Tuning a minibinder against a folate pathway kinase

The target is 2-amino-4-hydroxy-6-hydroxymethyldihydropteridine diphosphokinase from Moraxellaceae: MSAIVTVFALAISSNQNREHWTRYAVQQLETLGKCQFSKTYQIPCRQGKGADYYNLAVLLQTHLSFEQLDAFLKQLEKQAGRIRPSHHIPLDMDIVAHGESLNLLQPVASRLPLPFDAVKPLSELWPECPSADVTMPYQIINQ

The starting binder has 65 residues: NNKELTEIEISQLEFIIILIAGAIEDLEKVKKSGGKDKESYKLAEILAAVAVYRFENLVEKVKSR

Predicted starting complex, target first:
Amino acid sequence: MSAIVTVFALAISSNQNREHWTRYAVQQLETLGKCQFSKTYQIPCRQGKGADYYNLAVLLQTHLSFEQLDAFLKQLEKQAGRIRPSHHIPLDMDIVAHGESLNLLQPVASRLPLPFDAVKPLSELWPECPSADVTMPYQIINQ
Amino acid sequence: NNKELTEIEISQLEFIIILIAGAIEDLEKVKKSGGKDKESYKLAEILAAVAVYRFENLVEKVKSR
Repeated sequence: MSAIVTVFALAISSNQNREHWTRYAVQQLETLGKCQFSKTYQIPCRQGKGADYYNLAVLLQTHLSFEQLDAFLKQLEKQAGRIRPSHHIPLDMDIVAHGESLNLLQPVASRLPLPFDAVKPLSELWPECPSADVTMPYQIINQ
Repeated sequence: NNKELTEIEISQLEFIIILIAGAIEDLEKVKKSGGKDKESYKLAEILAAVAVYRFENLVEKVKSR
């Protein structure tokens, strides 16, 4: 555990049992530190092959390191039964940025460019979130 | 402190168990490799540390309510 608090920006998506798995992910993240959540958005699969996704973003303040948080997220995905490759994603959780504070968030280079389904919810929480090149239709989900 | 765990707290405990099981799985790989699987060792250390962090948070939450 780090003695310092790090701010993480997370993208969460699901297109299989999506209400259950997004709710479960929210509950588990709330145990790691202080969370702020975006609205949940329903967005079509970018490739057109799967069901529409629920997408939301999180700002998480925690003492976990990047590696510790990443391992935690991967175990959540594994518990949800994620099988790769697949057009049926029960849970996908990515660290997309981190820093000492919200105004010092730095994007994770391997996640750039961010897709619209991540950018839309992230933009509610992160004013300097990079733009998406392509927009998509969406619905706001009350859950 | 003799409080019963809530349904949410039981769900949190269940995931702590999953983290520990993951750490055990990776430690078994290290043992099978004769201690040579450094990647599994690192992951086991990470998962164990997160499990302890989560459990300490749960203990503190139960005590403070």

The site is a mostly helical surface where target Leu32, Leu64, Ala71, Phe72 and Leu76 lie among polar residues such as Gln28, Thr31, Glu67 and Gln75. The binder covers it with two helices. All structures and outcomes here are computed predictions, untested by experiment. Each mutant is built from, and compared with, the best design so far, called the incumbent.

How does the I46L mutant bind compared with the starting design? Result: It is predicted to bind more tightly, and becomes the incumbent. On the binder's second helix, Ile46 rests against target Glu67 and Gln68. Leucine keeps both and also reaches target Ala71, perhaps because it branches farther from the backbone.

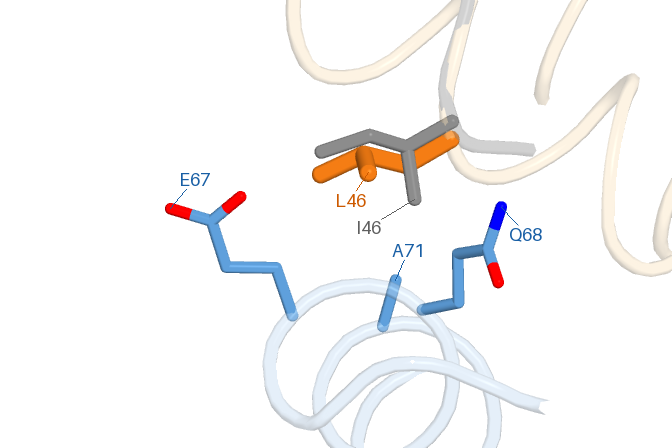
I46L beside Glu67, Gln68 and Ala71, with the old side chain gray, the new one orange and target residues blue. These views use one predicted model apiece and draw its polar contacts as dashes; the text goes by what most predictions agree on, which may be fewer bonds.

Claim: the F15L mutant is a better binder than the incumbent. Agree or disagree? Result: Disagree; predicted binding is far worse. Phe15, on the binder's first helix, nestles among target Gln28, Phe72, Gln75, Leu76 and Gln79. With leucine, the binder cannot be placed reliably, suggesting that a smaller, nonaromatic group fills this space poorly.

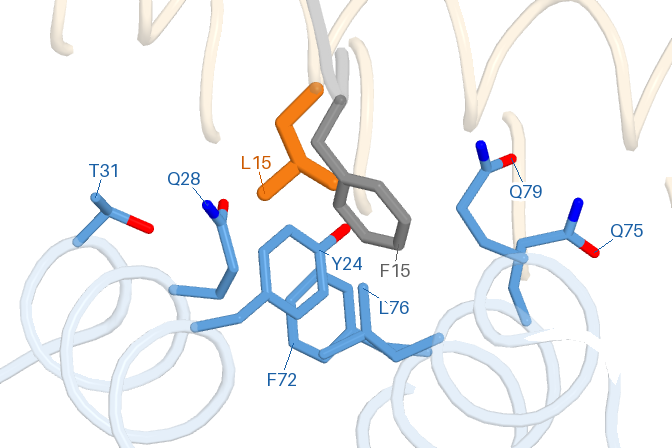
F15L amid target residues including Gln28, Phe72, Gln75, Leu76 and Gln79.

Would dropping N57H mean missing a better binder? Result: No, predicted binding declines. Asn57, on the binder's second helix, hydrogen bonds to the backbone of target Thr31. Histidine finds no lasting partner, and several other hydrogen bonds disappear too. The compact amide probably suits this backbone better than a ring does.

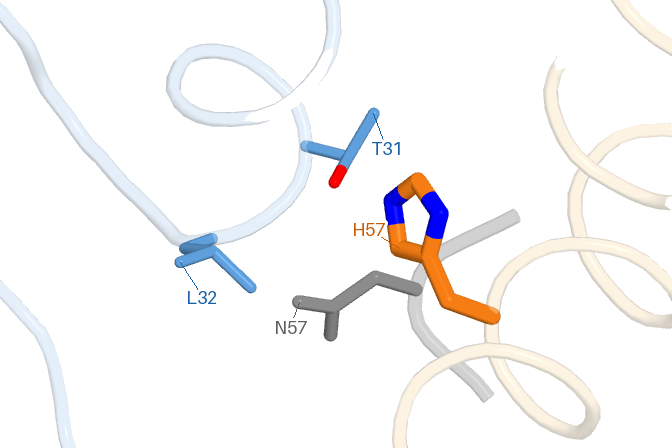
N57H near target Thr31 and Leu32.

How would binding shift if the binder took on I18H? Result: The prediction hardly shifts, so the incumbent stays. Binder Ile18 lies against target Gln75 and Gln79. Histidine keeps these contacts and adds hydrogen bonds to Gln75, but bonds elsewhere, including binder Ser11 to target Gln28, are lost. Gains and losses may cancel.

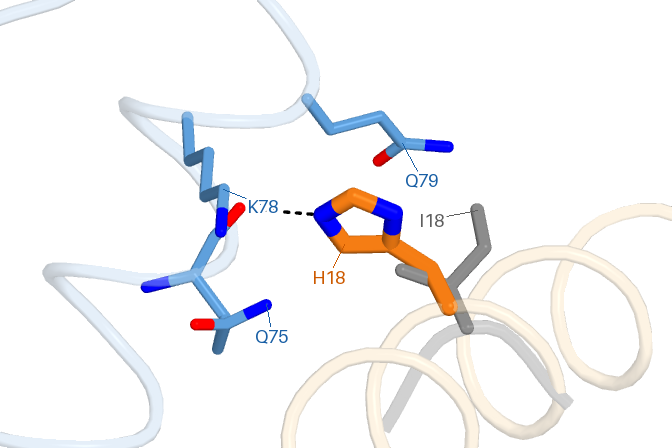
I18H beside target Gln75, Lys78 and Gln79.

Is the Y53K mutant an upgrade or a downgrade? Result: A large predicted downgrade. Binder Tyr53 fits against target Met1, Leu32, His63 and Leu64, and hydrogen bonds to Thr62 and the backbones of Leu32 and His63. The lysine mutant has no dependable docking position, plausibly because a flexible, charged chain cannot replace a broad ring among these leucines.

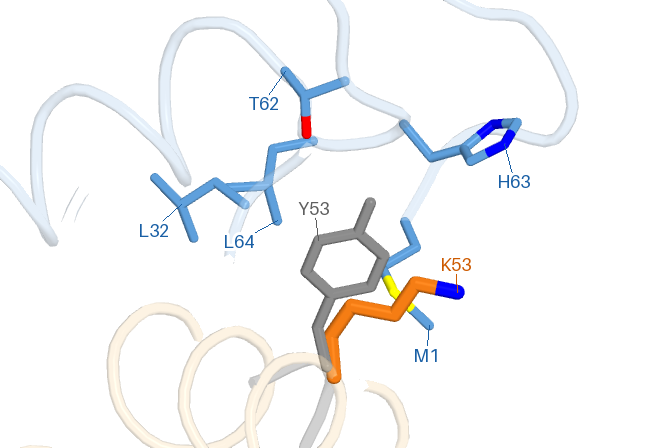
Y53K laid onto the earlier design's pose, near target Met1, Leu32, Thr62, His63 and Leu64.

Is L43I together with L46M a favourable change? Result: No, it is predicted to be unfavourable. Binder Leu43 only grazes target Ala71, and isoleucine loses that touch. Binder Met46 keeps target Glu67 and Gln68 but also gives up Ala71. Poorer coverage of this small nonpolar spot may matter, though the swaps cannot be judged separately.

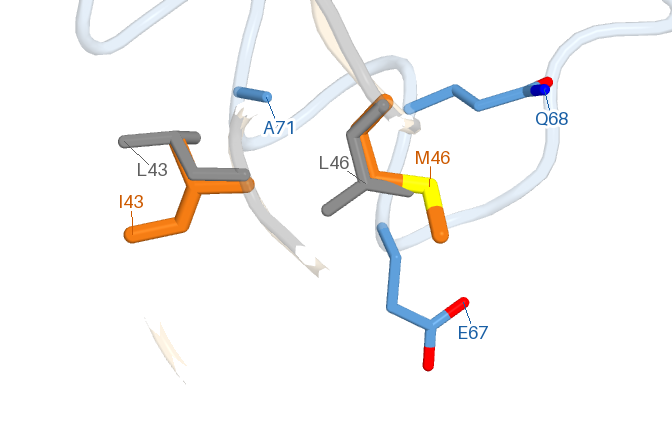
L46M and L43I beside target Glu67, Gln68 and Ala71.

How does the L19K mutant compare with the incumbent? Result: It is predicted to bind far more weakly. Binder Leu19 sits against target Phe72 and Gln75, whereas the lysine mutant yields no trustworthy complex. Burying a charge beside the target's phenylalanine is a likely cost.

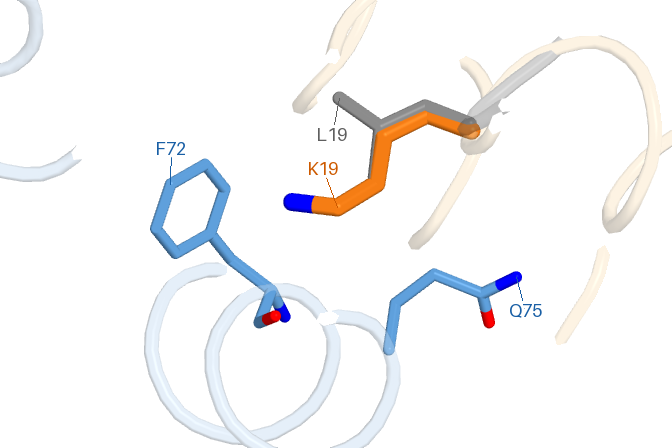
L19K laid onto the earlier design's pose, beside target Phe72 and Gln75.

Claim: Q12W with E56D makes a better binder. Agree or disagree? Result: Agree; predicted binding is far better, and both swaps enter the incumbent. Binder Gln12 touches target Thr31 and hydrogen bonds to the backbone of Gln27. Tryptophan does both and also spreads over target Gln28. Binder Glu56 brushes target Met1, while the shorter aspartate makes no regular contact. The added ring surface is an appealing explanation, but this pair does not isolate it.

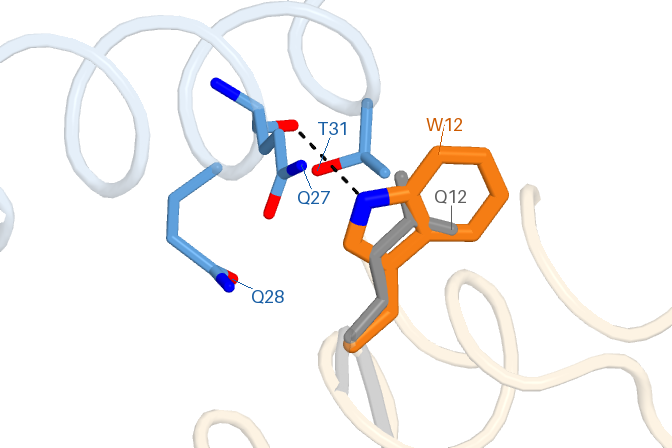
Q12W beside target Gln27, Gln28 and Thr31.

Would skipping I8G mean missing a better binder? Result: No, predicted binding falls sharply. Neither isoleucine nor glycine at binder position 8 holds a contact with the target, so direct contacts do not explain this. Glycine may loosen the first helix, which would fit the loss of the bond from binder Trp12 to the target Gln27 backbone.

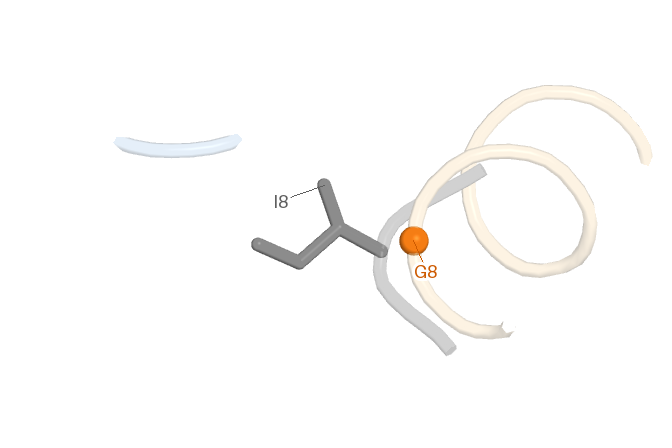
I8G, with no target residue close enough to be drawn.

How would binding shift with S11H and F15W? Result: It is predicted to weaken greatly. Binder Ser11 hydrogen bonds to target Gln28, and histidine does not. Binder Trp15 touches target Tyr24, Gln28 and Gln79 and bonds to Gln28, but abandons Phe72, Gln75 and Leu76. The larger ring may not fit where phenylalanine sits, although either swap could be responsible.

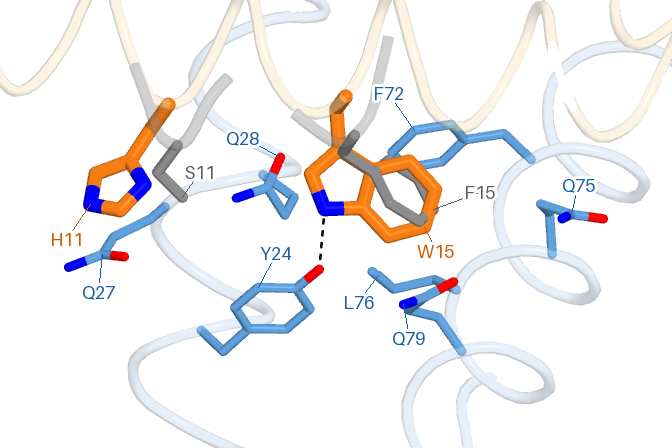
F15W and S11H among target residues including Tyr24, Gln28, Phe72 and Gln79.

Is the I10K mutant an upgrade or a downgrade? Result: A predicted upgrade, and the new incumbent. Neither residue at binder position 10 engages the target, so any benefit seems indirect; lysine may suit an exposed helix face better. Elsewhere, binder Ile8 now meets target Gln27 and binder Lys61 bonds to the target Glu30 backbone, while binder Ile18 slips off target Gln79.

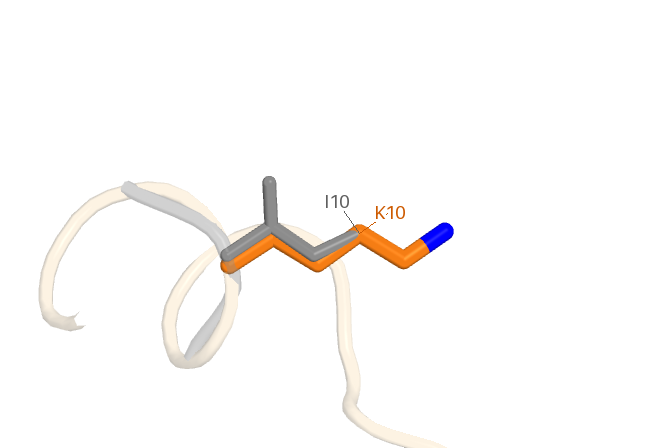
I10K, with no target residue near enough to be shown.

Is L19K combined with N57I favourable? Result: No, it is predicted to be strongly unfavourable. No convincing bound arrangement emerges. The binder loses the leucine beside target Phe72 and Gln75, and the amide that bonds to the target Thr31 backbone. L19K did similar damage alone, so this says little about N57I.

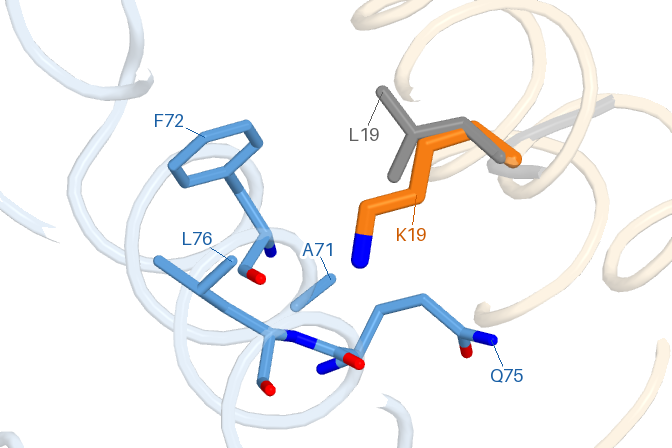
L19K laid onto the earlier design's pose, near target Ala71, Phe72, Gln75 and Leu76.

How does the I8V mutant bind compared with the incumbent? Result: About equally in the prediction, and the swap is not kept. Binder Ile8 now leans on target Gln27, and valine does the same. Set beside the glycine mutant, this suggests that the position can spare a methyl group but not its whole side chain.

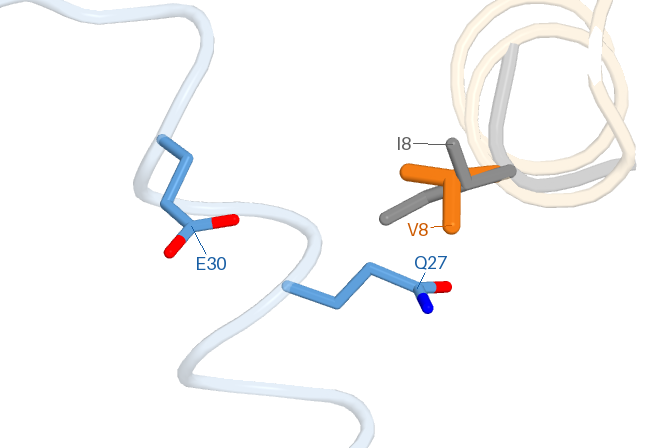
I8V near target Gln27 and Glu30.

Claim: the R54K mutant is a better binder. Agree or disagree? Result: Disagree; predicted binding is about equal, so arginine stays. Binder Arg54 hydrogen bonds to target Gln28 and Thr31 while lying against Leu32 and Phe72. Lysine reproduces all of this, probably because it too offers a long hydrocarbon stem with a hydrogen bond donor at the tip.

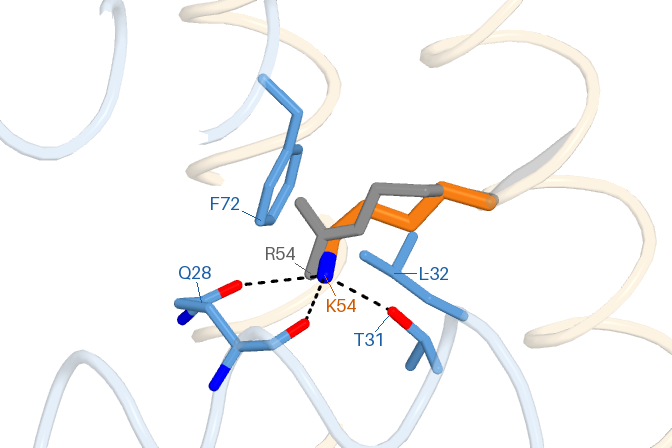
R54K among target Gln28, Thr31, Leu32 and Phe72.

Would dropping the pair I18A and V50I mean missing a better binder? Result: No, predicted binding declines steeply. Binder Ile18 now only skims target Gln75 and Gln79, and Ala18 bonds to Gln75 through its own backbone. Binder Ile50 touches target Gln68 and Phe72 as valine does, but binder Tyr53 loses its hold on target Leu32. Extra bulk at position 50 may displace the tyrosine, though neither swap is tested alone.

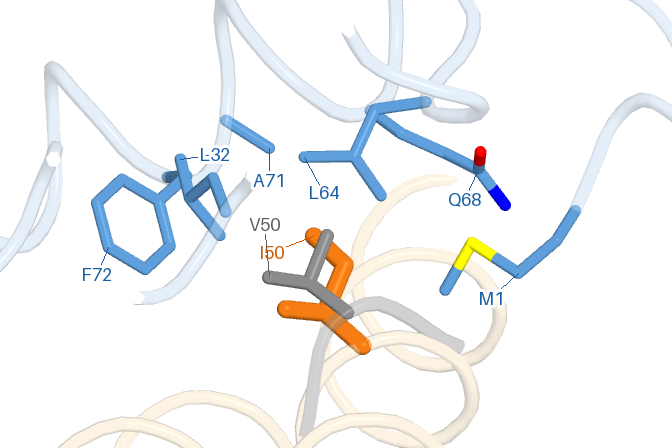
V50I amid target residues including Leu32, Leu64, Gln68 and Phe72.

How would binding shift if the binder took on W12T? Result: It is expected to weaken greatly. Binder Trp12 covers target Gln28 and Thr31 and bonds to the Gln27 backbone. Threonine loses the bond and scarcely reaches the other two. This single swap supports the idea that the tryptophan's reach and surface matter.

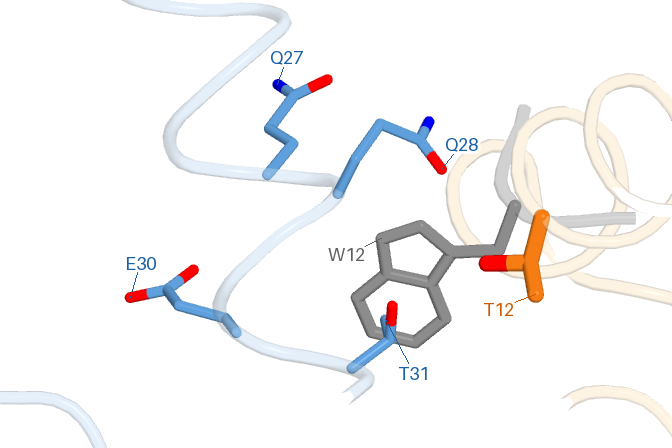
W12T beside target Gln27, Gln28, Glu30 and Thr31.

Is the Y53V mutant an upgrade or a downgrade? Result: A predicted downgrade. Of all that binder Tyr53 does around target Met1, Leu32, Thr62, His63 and Leu64, valine retains just a faint touch on Leu64. Being nonpolar is apparently not enough, although valine costs less here than lysine did in an earlier design.

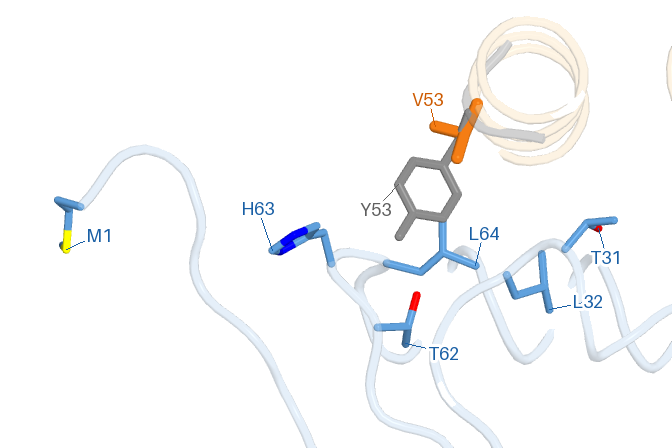
Y53V near target Met1, Thr31, Leu32, Thr62, His63 and Leu64.

Is K42L a favourable change? Result: No, it is predicted to be very unfavourable. Lys42, on the binder's second helix, forms a salt bridge with target Glu67. Leucine cannot pair with that charge and makes no stable contact instead, which likely explains the drop.

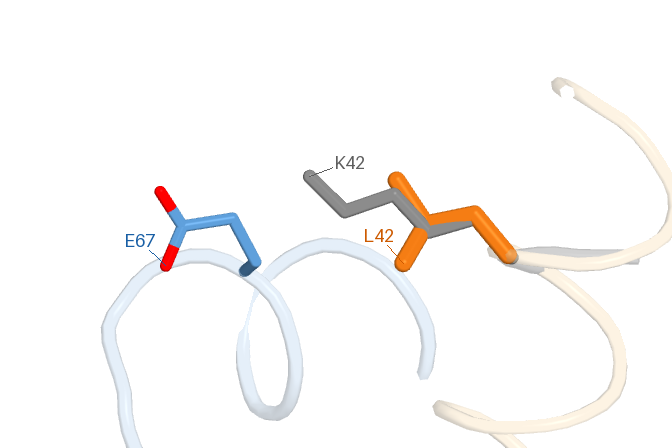
K42L beside target Glu67.

The best design carries I10K, Q12W, I46L and E56D, and is predicted to bind far better than the start, with a confidently modelled interface: NNKELTEIEKSWLEFIIILIAGAIEDLEKVKKSGGKDKESYKLAELLAAVAVYRFDNLVEKVKSR

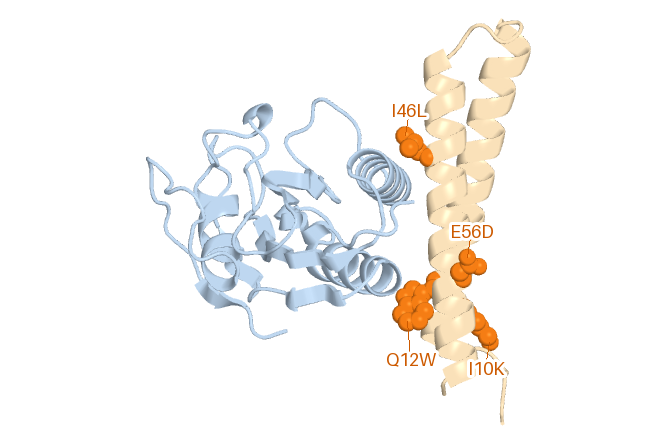
The final complex, with the target pale blue, the binder pale orange and side chains that differ from the start as orange spheres.

The predictions favor a nonpolar core around target Phe72, built from binder Phe15, Leu19 and Val50, with Leu46 reaching target Ala71. Aromatic rings are preferred on either side: binder Trp12 over target Gln28 and Thr31, and binder Tyr53 against target Leu32 and Leu64, where it also makes hydrogen bonds.

Among the binder's polar residues, the predictions favor Lys42 opposite target Glu67, Asn57 at the target Thr31 backbone, and arginine or lysine at position 54. Binder Ser11 also bonds to target Gln28, and binder Glu25 pairs with target Lys78, though neither is tested alone. Lysine beats isoleucine at binder position 10, away from the interface, while position 8 accepts valine and position 18 accepts histidine.

In the binder, the predictions argue against shrinking the rings at 12, 15 or 53, putting lysine at 19 or 53, removing the charge at 42, or placing glycine at 8. Added bulk at 15 or 50 is also suspect, though that evidence comes only from paired swaps.